Mutational analysis of an antibody Fv designed against a bacterial DDE Tnp4 domain-containing protein

The target was a bacterial DDE Tnp4 domain-containing protein.

Target sequence: MNVGTVFRWKDFPDPRDGGVKARWFIYLGDSGYLSQVLIAYPCTTTSQINHFQDGGDRRSHDHYLFKKSPKSPFEEDCILDFDEPPHTPRKSSLENNLSIEEKGELDEQTLRMIYNRVCRSRTYSKVILMDIHESFNKAGITGLKKPK

Starting Fv, with VH and VL each numbered sequentially: VH: EVQLQESGPSLVKPSQTLSLTCSVTGDSVEEQLWSWIRKFPGNKLEYMGYINEYDYTDYHPSLKSRISITRDTSKNQHYLQLSSVTTEDTATYYCANLNYPYWGEGTLVTVSA VL: DIVLTQSPATLSVTPGDSVSLSCRASQSVGTDLHWYQQKSHESPRLLIKYASKSMSGIPSRFSGSGSGTDFTLSINSVETEDFGMYFCQQREEYPYTFGGGTKLEIK

All structures and binding outcomes described here were estimated by computation, and none has been measured.

1. The first design, VH N52G + VH P101M, was predicted to be severely damaging. In the starting Fv, N52 of CDR-H2 hydrogen-bonded to the backbone of target G18, while P101 of CDR-H3 only grazed target N96. The mutant could not be placed reliably on the target, so its contacts were unknown. Removing a hydrogen-bonding side chain or freeing a proline-constrained loop could each have been responsible. The starting Fv remained the baseline.

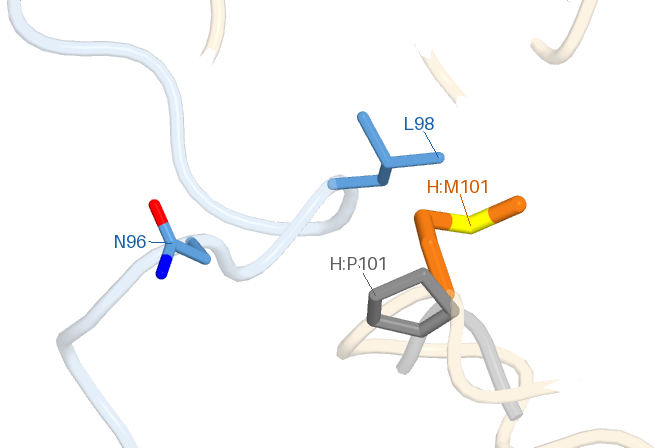
VH P101M near target N96 and L98, with the old side chain in gray, the new one in orange and target residues in blue. Each close-up shows one of several predicted models, with close polar atoms joined by dashes; the description keeps to bonds found in a majority of the models.

2. With VH S28G + VL R91Y, predicted affinity fell sharply. S28 in CDR-H1 had made a backbone hydrogen bond to target R90, and glycine kept no steady contact. In CDR-L3, tyrosine lay against target K10 and L98 but lacked the backbone hydrogen bond that R91 had made to K10. The Fv shifted, and VH E31 traded its hydrogen bonds to target W9 and N97 for a salt bridge with target R90. Neither mutation was kept.

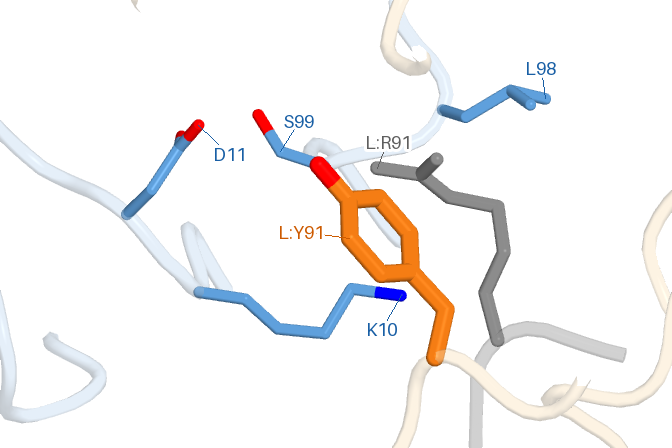
VL R91Y beside target K10, D11, L98 and S99.

3. VH N99W + VL Y96W was computed to be highly unfavorable and was discarded. N99 in CDR-H3 had hydrogen-bonded to target D11, paired backbone to backbone with target L98 and rested against target S99. Y96 in CDR-L3 had only skirted target K10 and D11. No trustworthy binding mode emerged for the mutant. A bulky indole plausibly could not replace a small amide in such a polar site, although the second tryptophan may also have crowded the interface.

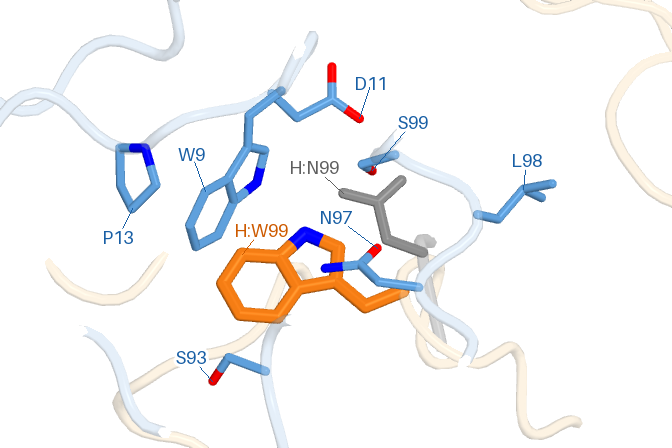
VH N99W among target W9, D11, P13, S93, N97, L98 and S99.

4. VH Y100K + VL Y96K raised predicted affinity. Y100 in CDR-H3 had lain along target S93, N96 and N97, hydrogen-bonding to S93 and N97. Lysine instead reached the backbone of target E95, while VL K96 only brushed target D11. The Fv repositioned, bringing VH Y50 against target V20, VH Y56 against target G18 and VL Y50 into a hydrogen bond with target K10. VH E31 and VL K49 lost their hydrogen bonds. The benefit may have come from the new orientation or from added positive charge near acidic target residues. This design became the baseline.

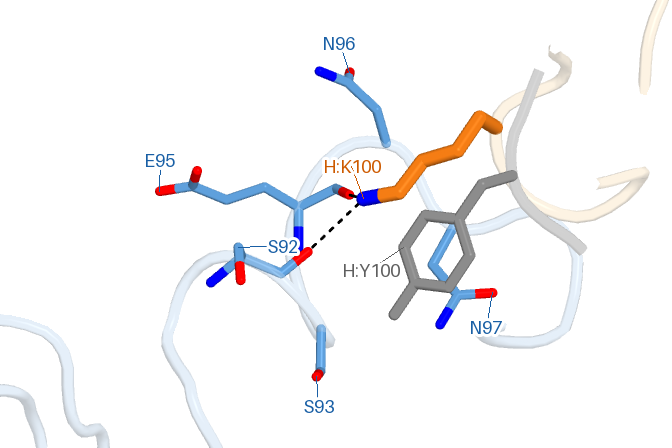
VH Y100K alongside target S92, S93, E95, N96 and N97.

5. The combination VH K100R + VL R91S was predicted to be harmless, leaving the outcome about level. Arginine preserved the hydrogen bond to the target E95 backbone and also reached that of N96, consistent with either basic side chain suiting this loop. Serine gave up the contact between VL R91 and target L98, and framework residue VL L46 lost the same partner. With no net gain, the baseline was unchanged.

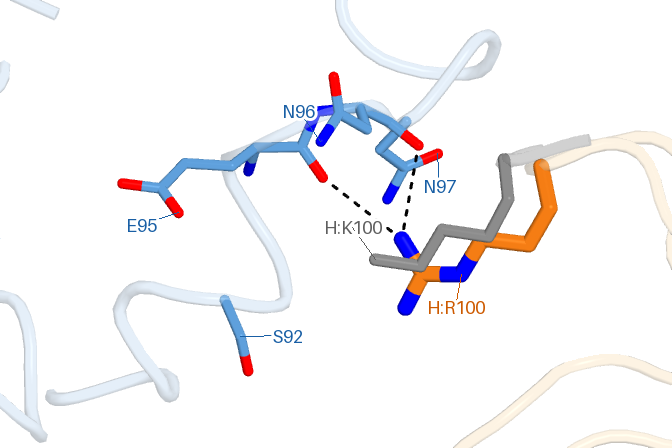
VH K100R near target S92, E95, N96 and N97.

6. Predicted affinity fell with VL Y50L + VL R91L. Y50 in CDR-L2 had hydrogen-bonded to target K10 and the L98 backbone while resting against target L98 and E101. Both leucines made only glancing contact with target K10, and VL D32 came close to the like-charged target E101. Because design 5 had tolerated losing R91, the tyrosine, with its ring and hydroxyl, was the likelier loss. The pair was dropped.

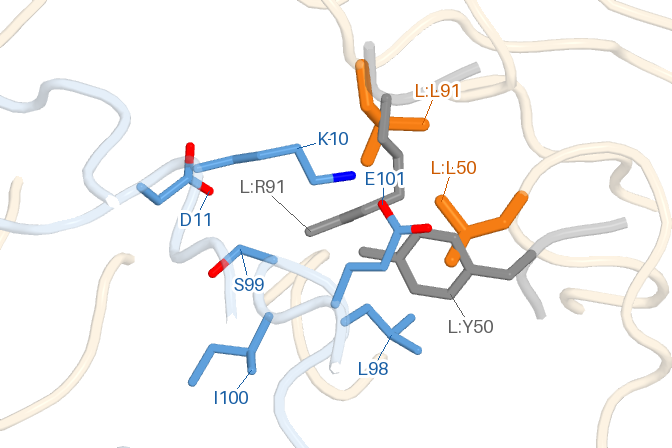
VL Y50L + VL R91L facing target K10, D11, L98, S99, I100 and E101.

7. VH L33I + VH K100L was predicted to be very harmful and was not retained. Isoleucine in CDR-H1 stayed against target D11, as leucine had. Leucine at VH 100, however, could not hydrogen-bond to the target E95 backbone and scarcely reached N96. VL Y50 also lost its hydrogen bond to target K10, although VL E92 gained a salt bridge there. A hydrophobic side chain probably suited the polar target loop poorly, but an effect of branching at VH 33 could not be excluded.

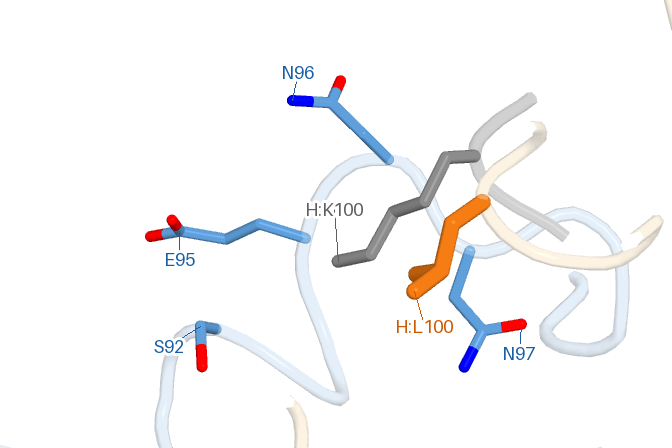
VH K100L beside target S92, E95, N96 and N97.

8. VH E31W + VL R91G was computed to be favorable. E31 in CDR-H1 had formed a salt bridge with target R90, and tryptophan lay against the same arginine, where an aromatic face can offer a cation–π interaction. Glycine in CDR-L3 relinquished target L98 and removed a positive charge near target K10. VH K100 lost its hydrogen bond to target E95, and VL L46 its contact with target L98, so the contacts alone did not explain the gain. Both mutations entered the baseline.

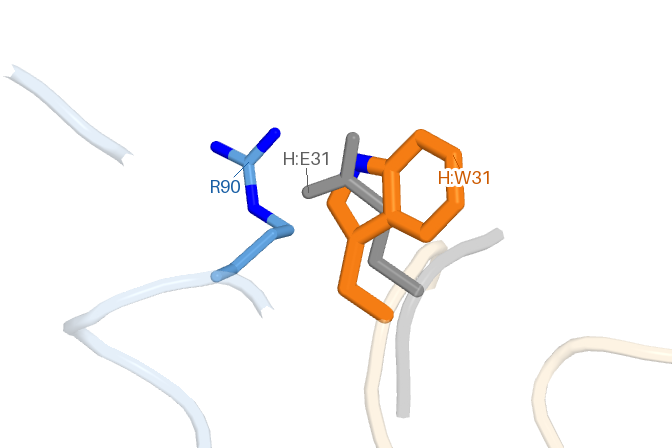
VH E31W next to target R90.

9. A large fall in predicted affinity followed VH Y50H + VH Y54K. These CDR-H2 tyrosines had covered target strand residues, Y50 at V20 and Y54 at P13 and G18. Histidine hardly reached V20, and lysine lay against target P15 instead. VH W31 also left target R90, and VH E53 left target P13. Broad rings appeared to suit this largely nonpolar surface better than smaller or charged replacements. The baseline stood.

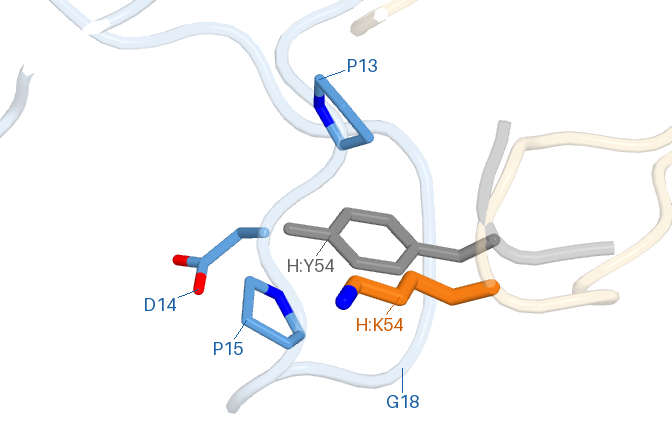
VH Y54K near target P13, D14, P15 and G18.

10. VH E53K + VL G91R was predicted to be strongly damaging and was set aside. Lysine in CDR-H2 touched target P13 as glutamate had, and the restored CDR-L3 arginine regained target L98. Elsewhere, despite some new hydrogen bonds, VH W31, Y50 and Y54 lost their respective contacts with target R90, V20 and G18. The added positive charge may have disturbed the fit of these rings, though the two mutations could not be separated.

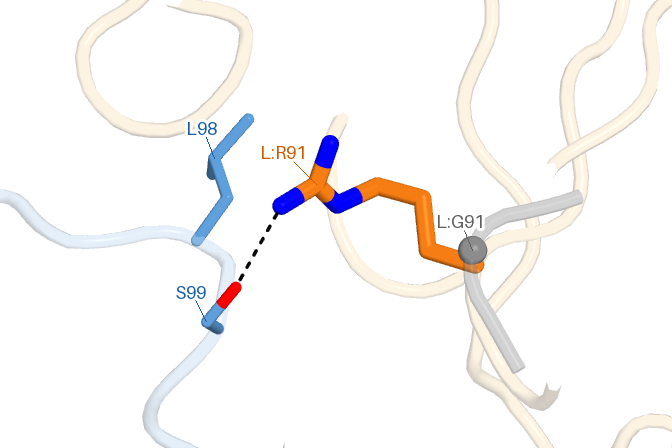
VL G91R beside target L98 and S99.

11. For VH Y56G + VH K100G, predicted affinity dropped steeply. Y56 in CDR-H2 had lain over target G18 and G19, whose lack of side chains lets a ring approach the backbone closely. Glycine made no lasting contact, and VH Y54 also lost target G18. K100 had been only loosely engaged in this baseline, which pointed toward the tyrosine as the greater loss, although both glycines could have loosened their loops. Neither was carried forward.

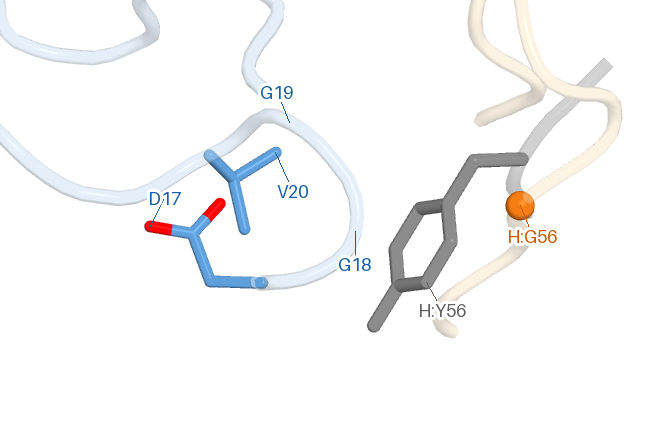
VH Y56G opposite target D17, G18, G19 and V20.

12. VH N52H + VL K96R was predicted to be advantageous. In place of the asparagine's hydrogen bond to target G18, histidine bonded to the target D11 backbone and nestled against P13 and V20. Neighboring VH Y56 extended over target P13 and D14 and hydrogen-bonded to the D14 backbone, while VH Y54 lost target G18. VL R96 came just within reach of target D11 and S99, where lysine had made no steady contact. The contacts suggested that a ring able to hydrogen-bond suited VH 52, though histidine was not tested alone. This became the baseline.

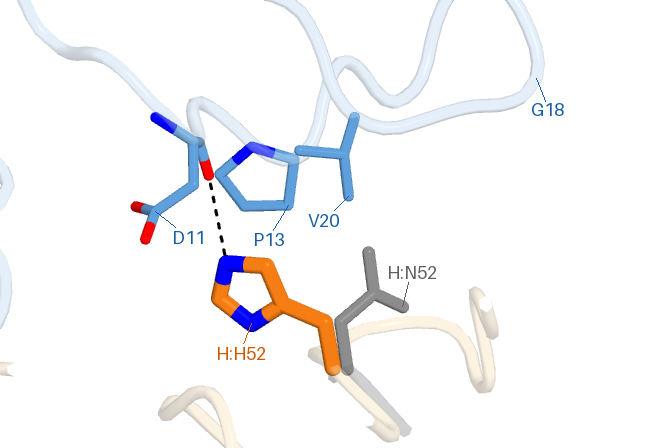
VH N52H among target D11, P13, G18 and V20.

13. The pair VH Y50R + VH L98H was computed to be markedly unfavorable. Arginine exchanged the tyrosine's contact with target V20 for a salt bridge to target D11, and the CDR-H3 histidine, like the leucine before it, was marginal to the interface. VH H52 lost its hydrogen bond to the target D11 backbone, and both it and VH Y56 came away from target P13. The new polar contacts apparently did not compensate for disrupting the CDR-H2 cluster, and the baseline was kept.

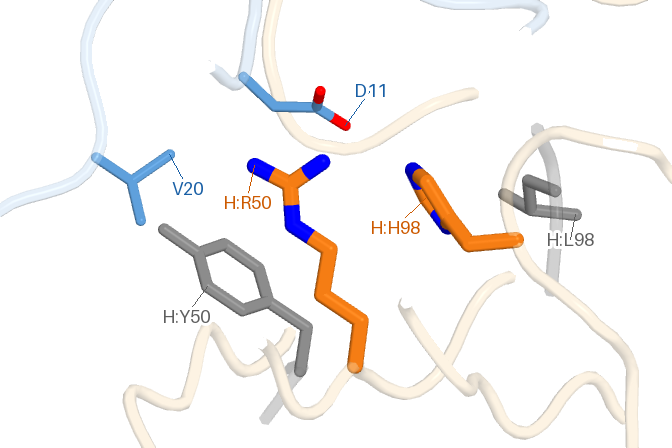
VH Y50R + VH L98H near target D11 and V20.

14. VH Y50G + VL T31A was predicted to be harmful. Glycine lost target V20, whereas alanine in CDR-L1 only skimmed target E101, as threonine had. VH H52 again lost its backbone hydrogen bond to target D11 and its contact with P13, although VL R96 gained a salt bridge to D11. Together with designs 9 and 13, this suggested that VH Y50 both covered V20 and supported its CDR-H2 neighbors. The mutations were not adopted.

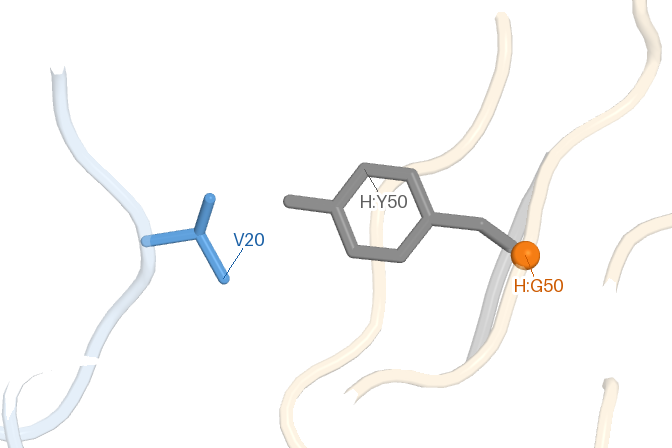
VH Y50G opposite target V20.

Design 12 was the best overall, with a confidently modelled interface and far higher predicted affinity than the starting Fv. It carried VH E31W + VH N52H + VH Y100K + VL R91G + VL Y96R.

Final Fv: VH: EVQLQESGPSLVKPSQTLSLTCSVTGDSVEWQLWSWIRKFPGNKLEYMGYIHEYDYTDYHPSLKSRISITRDTSKNQHYLQLSSVTTEDTATYYCANLNKPYWGEGTLVTVSA VL: DIVLTQSPATLSVTPGDSVSLSCRASQSVGTDLHWYQQKSHESPRLLIKYASKSMSGIPSRFSGSGSGTDFTLSINSVETEDFGMYFCQQGEEYPRTFGGGTKLEIK

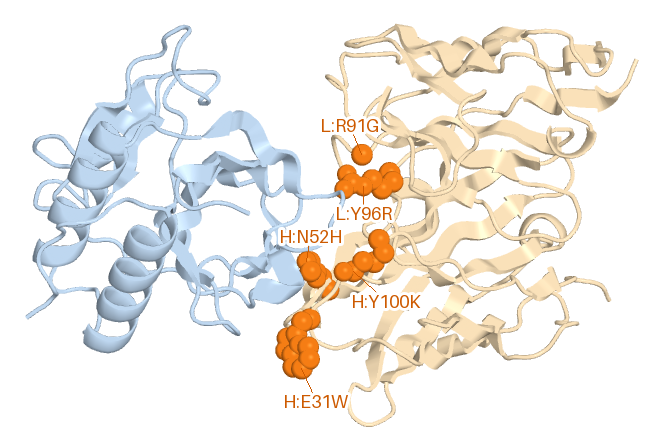
The final complex, with the target in pale blue, the Fv in pale orange and side chains that differ from the start as orange spheres.

Since every design changed two positions, the preferences of individual residues remained inferences. The predictions favored a cluster of CDR-H2 rings over target P13–P15 and G18–V20, with tyrosines at VH 50, 54 and 56 and histidine at VH 52, and another ring, VH W31, against target R90. Along the target N96–L98 loop, they favored a small polar residue at VH 99, which also bonded to target D11, lysine or arginine at VH 100, and tyrosine at VL 50. In the final model, acidic VL D32 and E92 paired with target K10, E92 also reached target R8, and VL Y94 hydrogen-bonded to target D11. Glycine at VL 91 and a basic residue at VL 96 accompanied predicted gains.

The predictions argued against replacing the contacting CDR-H2 or CDR-L2 tyrosines, even for a new salt bridge. Tryptophan at VH 99, leucine or glycine at VH 100, glycine at VH 52 and lysine at VH 53 also appeared only in designs computed to be unfavorable.